# Mutating a minibinder against a Yersinia putative tail fiber assembly protein

The target is a putative tail fiber assembly protein from Yersinia.

Target sequence: MTTYIYSAKNNAFFPVDYLDDYSHWDLSDAVEVSDGVAMEFMGGAPIGKVRAAGVDGHPCWTDKPPALPLSDDELASLARQYRDAFIVATDNMMVSDYSIDDIPLTSTQRTELTVTRAAYRSWPTLAGWPLIELPVIGESDKSRWLLIEAVNNGYVVPEWPPEFR

Starting binder: MRFYGKIFIYGVYLKKEVKKILEENEDWEVKIVEEYEDKEKNYVDLEVEVEVESDKILLELVSILEDFIEENYGPGGVITQDAIPPERYNQ

Modelled complex:
Amino acid sequence: MTTYIYSAKNNAFFPVDYLDDYSHWDLSDAVEVSDGVAMEFMGGAPIGKVRAAGVDGHPCWTDKPPALPLSDDELASLARQYRDAFIVATDNMMVSDYSIDDIPLTSTQRTELTVTRAAYRSWPTLAGWPLIELPVIGESDKSRWLLIEAVNNGYVVPEWPPEFR
Amino acid sequence: MRFYGKIFIYGVYLKKEVKKILEENEDWEVKIVEEYEDKEKNYVDLEVEVEVESDKILLELVSILEDFIEENYGPGGVITQDAIPPERYNQ
């Protein structure tokens, strides 16, 4: 059985018997809460709710925030970051002696590489940009090698465009 | 001494970037145990189990996530749902 305190500043619960283990947290605002309050608010939130600090310094349930659109400039900046990530991850493949497991890229692979990079570079000129999908990598068996090699070079496949409805 | 806990990251538009923060730092071990898609609000919530060596590292992780959400215009935040004391995990 453990008594808890609630810190509104941190929106977090801490066990009273072990407070010395949390010496790097500022708990000066914390209040002791009943077992019932701790059980309720440390548990799962009701549908559509999230725990927040009440004005009285105790936990409360509040509505999850509404969806807010990103600005056009923010969307454009993020889209360019995702385009650039592919270009950066594939820059080293453009050297003439690049090889995979000591096997040089074939002429077909080099064409797929250059065509795909060109598609990424021209992506911002397409209708509907920035809220359109990135150009496809590895959609066919012949192009799958490029996605795998990009990932091996540090490419993280992004989720783009954002999951708006 | 290890801390085991759960944090709830809600209102995330940029799920892949948050996952990168969680997974590409060696100061903590994290596991995303659930993802809750809110199709009406067009964001996801992440339930994350965390293992860290100290309370200071836990505070650092929470701070980094809160700063990321604020700087990247997310409507959400980070909640420490359970900060389990080390003795409970060592029993």

All structures and binding outcomes here were calculated, and none was measured.

## Mutant 1: K39R, K41I, E87G, R88K

Of these binder loop residues, K41 grazed target P65 and A67, while the others had no lasting contact. Computed binding went down, so the starting design remained the reference. The mutant had no reliable placement on the target, a loss that such sparse original contacts did not explain.

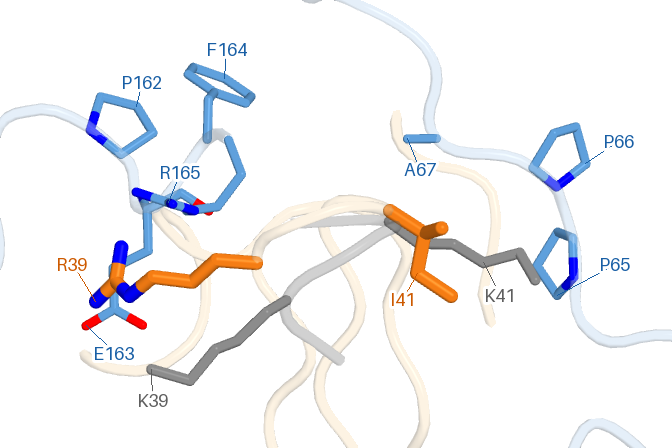
K41I and K39R overlaid on the reference pose near target P65, A67 and F164, with old side chains gray, new ones orange and target residues blue. In every panel, a dashed line is a polar contact in that particular model; the description keeps to bonds found in a majority of the models.

## Mutant 2: D45S, L59E, I84V

Binder D45 formed a salt bridge with target K64, L59 lay against target H24 and W25, and I84 brushed target Y22. The calculation strongly disfavored this mutant, and it was dropped. No convincing complex emerged. Removing the charge pair and putting a carboxylate against tryptophan were both plausible costs.

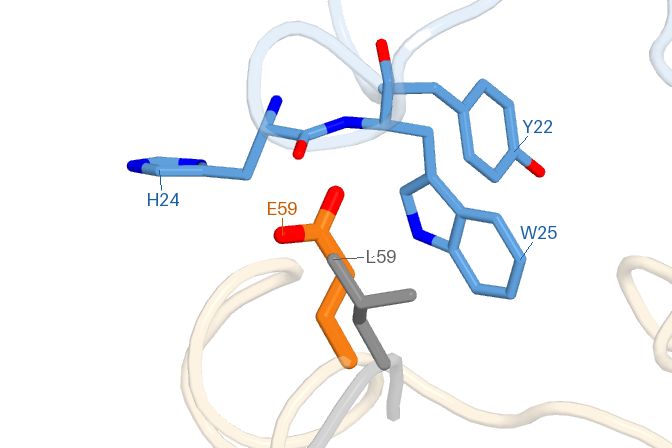
L59E overlaid on the reference pose beside target Y22, H24 and W25.

## Mutant 3: D82S

Binder D82, on the fourth strand, only just reached target M42. Computed binding was essentially unchanged, and the reference stood. Serine lightly touched target F13 and M42, suggesting that the carboxylate contributed little in this pose.

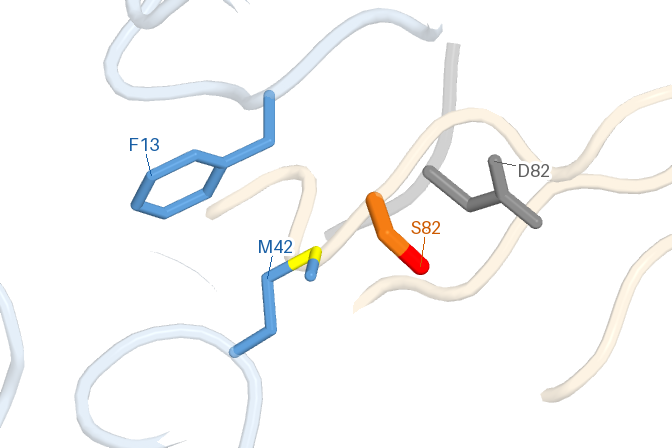
D82S with target F13 and M42.

## Mutant 4: L59I, G76I

Binder L59 met target H24 and W25 from the second helix, and G76 skimmed target P65 from the fourth strand. The pair was predicted to bind better and became the reference. I59 kept the same partners, while I76 made no stable contact. The binder shifted, bringing its D82 against target M42 and into a salt bridge with target R51, at the cost of some contacts from its Y13 and D55. The gain may have come from this reseating, which either mutation could have caused.

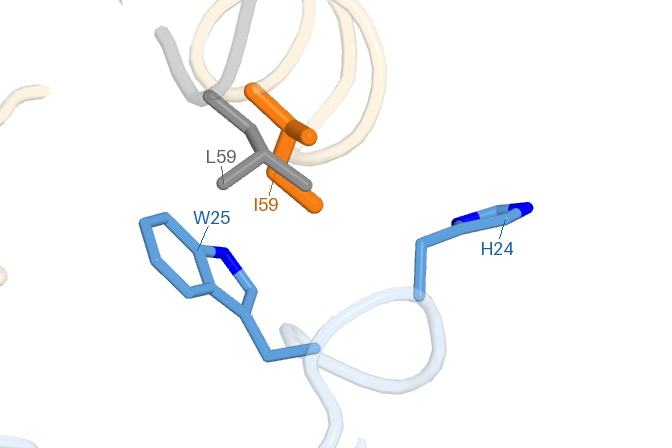
L59I with target H24 and W25.

## Mutant 5: P75L

Binder loop residue P75 rested on target L68. With leucine there, computed binding went up, and the mutation was kept. L75 itself had no persistent partner, but the binder's first helix gained contacts: Y13 with target L70, E17 with target V156, and K20 with the backbone of target G154. Releasing proline's backbone constraint may have let the binder settle differently.

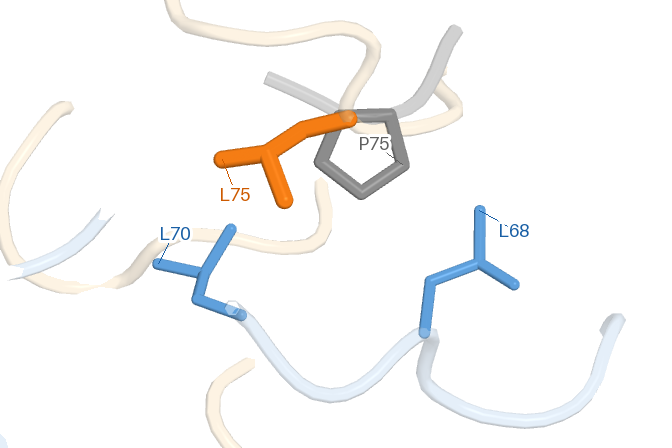
P75L with target L68 and L70.

## Mutant 6: K56E

In the binder's second helix, K56 lay along target H24. The charge reversal was predicted to bind worse and was set aside. Glutamate hardly reached the histidine, and more distant contacts disappeared, including binder K20's hydrogen bond to target G154. The shorter side chain may have covered the ring less well in this setting.

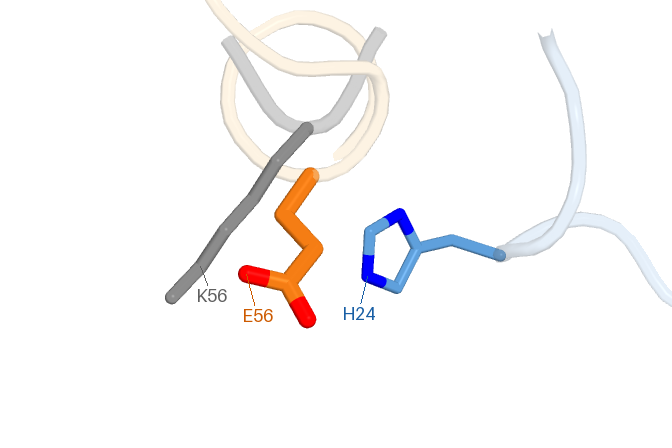
K56E with target H24.

## Mutant 7: E17L, I59L, P86E, E87R

Binder E17 touched target V156, and I59 touched target H24 and W25. P86 and E87 both leaned on target Y18, E87 adding a hydrogen bond. Computed binding fell sharply, leaving the reference in place. L17 met target Y82 instead, L59 retained only W25, and neither E86 nor R87 held Y18. Releasing that tyrosine was a likely cost, though not one tested separately.

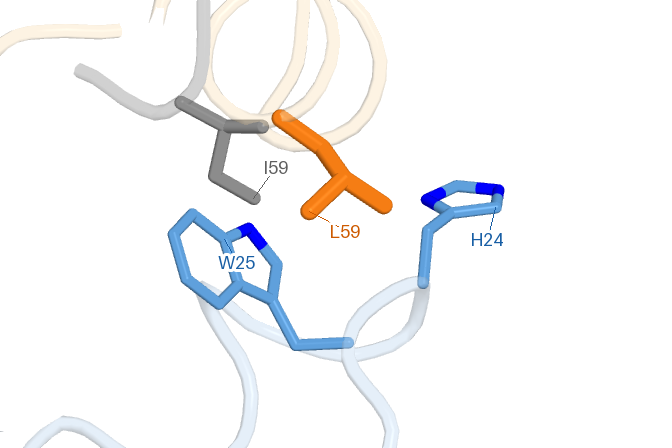
I59L with target H24 and W25.

## Mutant 8: V48A

V48, on the binder's third strand, had no regular contact with the target. The calculation favored alanine, and this became the reference. A48 made no contact either, but binder Y73 gained target L70 and binder P85 gained target T2. The effect was presumably indirect, perhaps through the binder's internal packing.

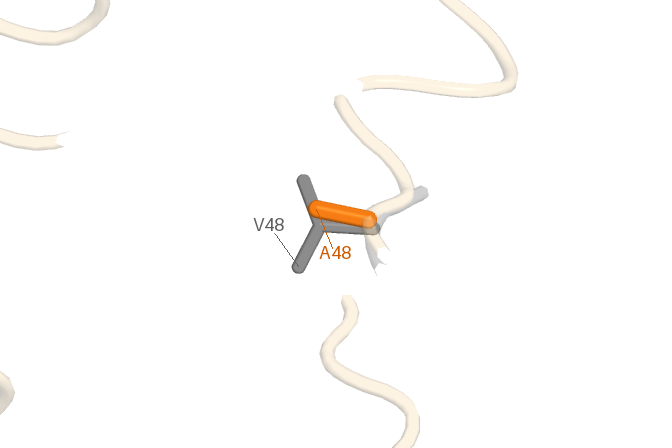
V48A, with no target residue near enough to draw.

## Mutant 9: F3H, Y10E, P85H

Binder F3 sat against target Y22, and P85 against target T2, P15 and Y18. Binder Y10 covered target P65 through A67 and hydrogen-bonded to the P65 backbone. The mutant was predicted to bind much worse and was discarded. In a shifted pose, H3 moved to target D21, E10 touched only target V50, and H85 kept P15 and Y18. Polar replacements probably suited these largely nonpolar surfaces poorly, especially glutamate at the proline-rich stretch.

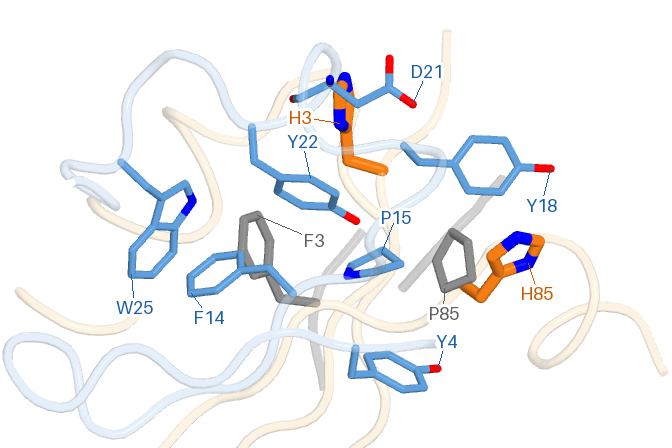
P85H and F3H near target P15, Y18, D21 and Y22.

## Mutant 10: A83G, I84K, P86F

Binder A83 paired its backbone with target F13 and nestled against target F14 and Y22. I84 grazed target Y22, and P86 contacted target Y18. Computed binding dropped steeply, so none of these was kept. The binder found no dependable pose. Glycine's flexibility and missing methyl may have loosened the strand pairing, though the other mutations could also have contributed.

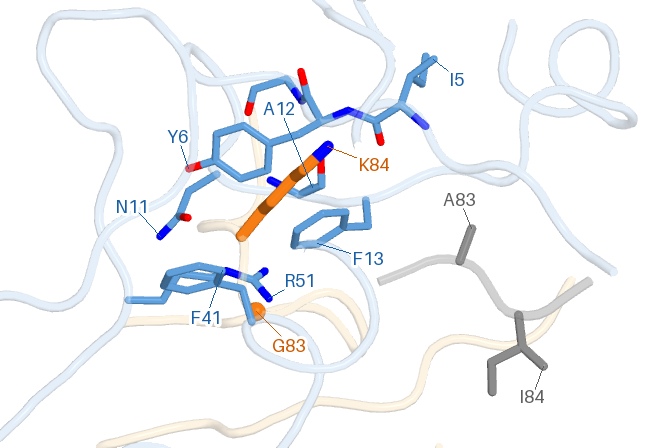
A83G and I84K overlaid on the reference pose near target N11, A12 and F13.

## Mutant 11: E17N, D55Q, P85D

Binder E17 contacted target V156, and P85 contacted target T2, P15 and Y18. Binder D55 fitted against target Y22, H24 and W25, hydrogen-bonding to the S23 and H24 backbone and to the histidine side chain. This combination was heavily disfavored by the calculation, and the reference stayed. No trustworthy complex formed. Longer, neutral glutamine probably could not reproduce aspartate's network, and D85 brought charge to a nonpolar contact.

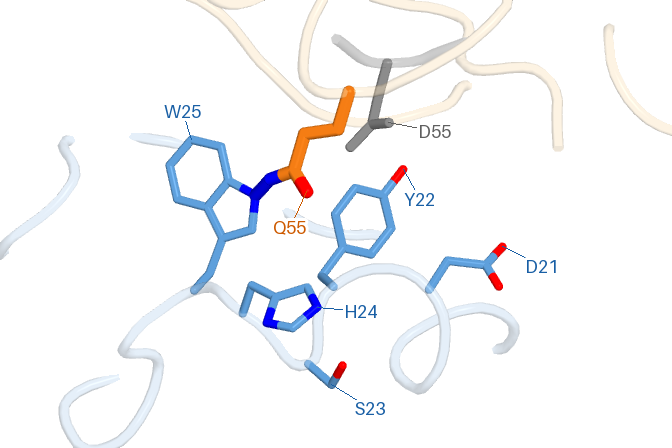
D55Q with target D21 through W25.

## Mutant 12: I59L, L75P, A83P

Binder I59 lay on target H24 and W25, L75 brushed target P66 and L68, and A83 paired with the target F13 backbone beside F14 and Y22. The mutant was predicted to bind far worse and was not retained. The pose moved, with L59 keeping its partners and P75 having none. P83 still touched F14 and Y22 but lost the backbone bond, as expected for a residue without an amide hydrogen. That likely mattered, although the mutant also undid mutations from earlier gains.

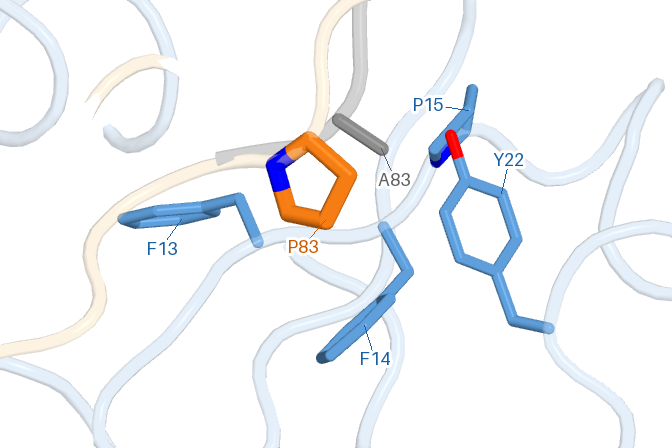
A83P with target F13, F14, P15 and Y22.

## Mutant 13: G5L, K56E, V78I, Q81I

G5, on the binder's first strand, had no settled contact, and K56 touched target H24. On the fourth strand, V78 met target V50 and Q81 met target W25. Computed binding rose, and all four mutations entered the reference.

L5 stayed clear of the target, E56 lay against H24, and I78 added target P65. I81 contacted target A12 and W25 and made backbone hydrogen bonds with target N11, F13 and R51, while binder D82 lost its bond to F13. Isoleucine's preference for strands and its nonpolar bulk plausibly improved the pairing. K56E had been disfavored alone, so its cost was either outweighed or dependent on context.

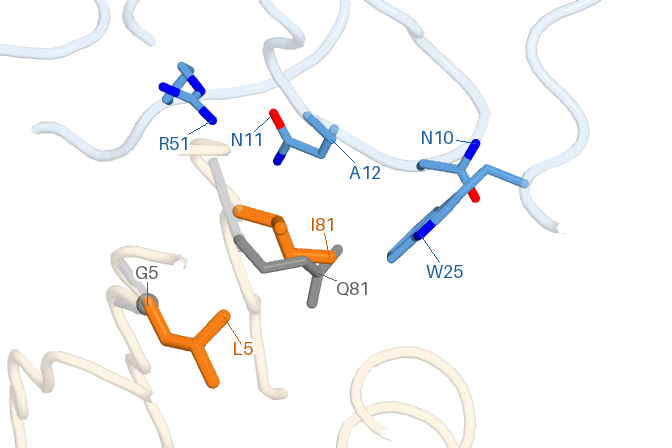
Q81I and G5L with target N11, A12, W25 and R51.

## Mutant 14: E17F, E56L, D82E, P85S

Binder E17 skimmed target V156, E56 touched target H24, and P85 rested on target P15 and Y18. Binder D82 contacted target M42 and formed a salt bridge with target R51. Computed binding went down a long way, and the reference was unchanged. The mutant could not be placed with confidence. Glutamate may have been too long for the R51 pairing, or serine too polar and flexible to replace proline.

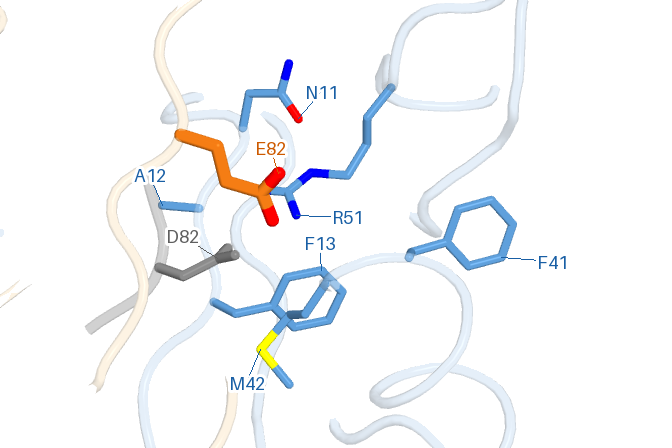
D82E overlaid on the reference pose near target F13, M42 and R51.

## Mutant 15: Y10F, E23L, T80S

Binder Y10 spanned target P65 through A67, hydrogen-bonding to the backbone of both. E23, in the first helix, had no lasting contact, and T80 lay against target N11 and R51. The calculation favored the mutant, making it the reference. F10 gave up the hydrogen bonds and settled on target P65 and L68, while L23 remained without a partner. S80 only grazed N11 and R51, but binder I79 gained a backbone hydrogen bond to N11. The ring alone apparently sufficed at position 10, and the smaller serine may have let the strands approach.

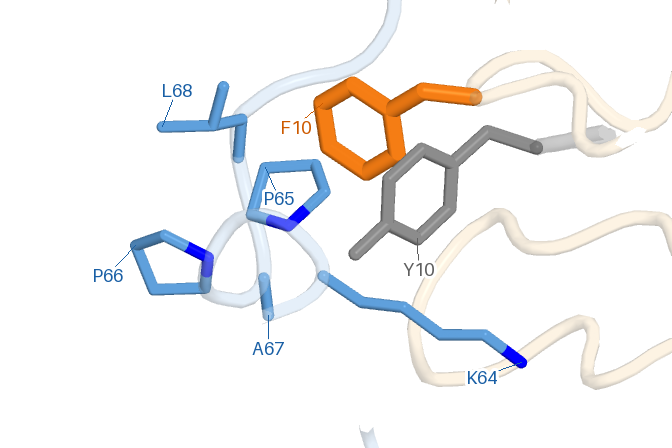
Y10F with target K64 through L68.

## Mutant 16: F10Y, I59L, A83P

Binder F10 contacted target P65 and L68, I59 contacted target H24 and W25, and A83 paired with target F13 beside F14 and Y22. Predicted binding was much poorer, so the reference held. In the shifted pose, Y10 regained its hydrogen bonds and L59 kept its partners, but P83 again lacked the bond to F13. Proline was the likeliest cause, although it was never tested apart from I59L.

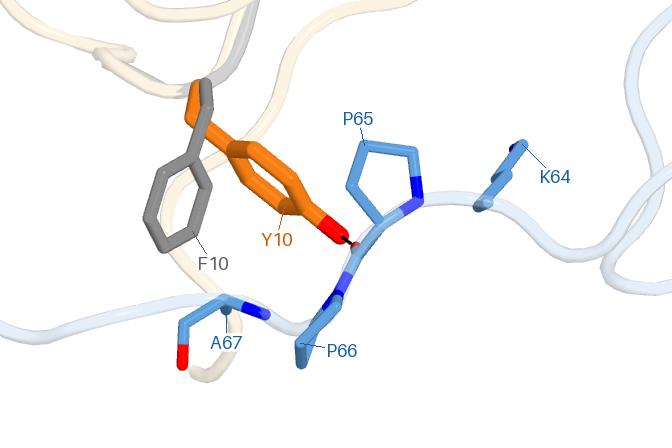
F10Y near target K64 through A67, with the old binder overlaid on the new pose.

## The final design and the target's preferences

Mutant 15 was the best overall, with a confidently modelled interface and far better predicted binding than the start. It carried G5L, Y10F, E23L, V48A, K56E, L59I, P75L, G76I, V78I, T80S and Q81I.

Final binder: MRFYLKIFIFGVYLKKEVKKILLENEDWEVKIVEEYEDKEKNYVDLEAEVEVESDEILIELVSILEDFIEENYGLIGIISIDAIPPERYNQ

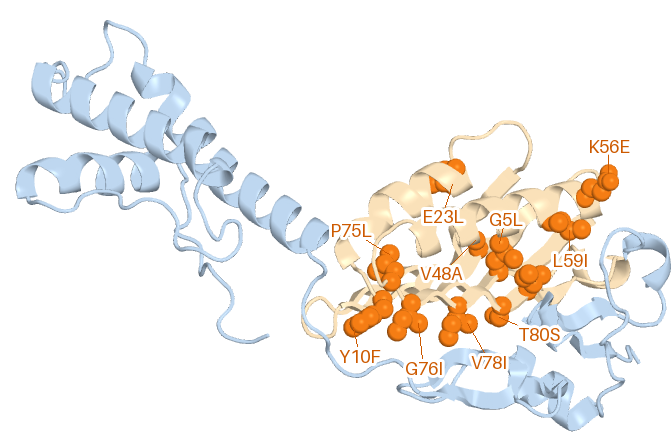
The final complex, with the target pale blue, the binder pale orange and mutated side chains as orange spheres.

The predictions favored a binder strand pairing with target N11 through F13, using isoleucine at 81 and alanine at 83, with aspartate at 82 facing target R51. Target Y22 through W25 suited binder D55 for hydrogen bonding, with nonpolar F3, L58 and I59 against the rings. Target V50 and P65 through L68 suited binder I78, I76 and an aromatic residue at 10, while binder D45 paired with target K64. Binder P85, P86 and E87 covered target Y18.

The calculations argued against proline or glycine at binder position 83, replacing D55, putting charge at 10, 59 or 85, and releasing target Y18. These cautions came from combined mutations, so each remained an inference.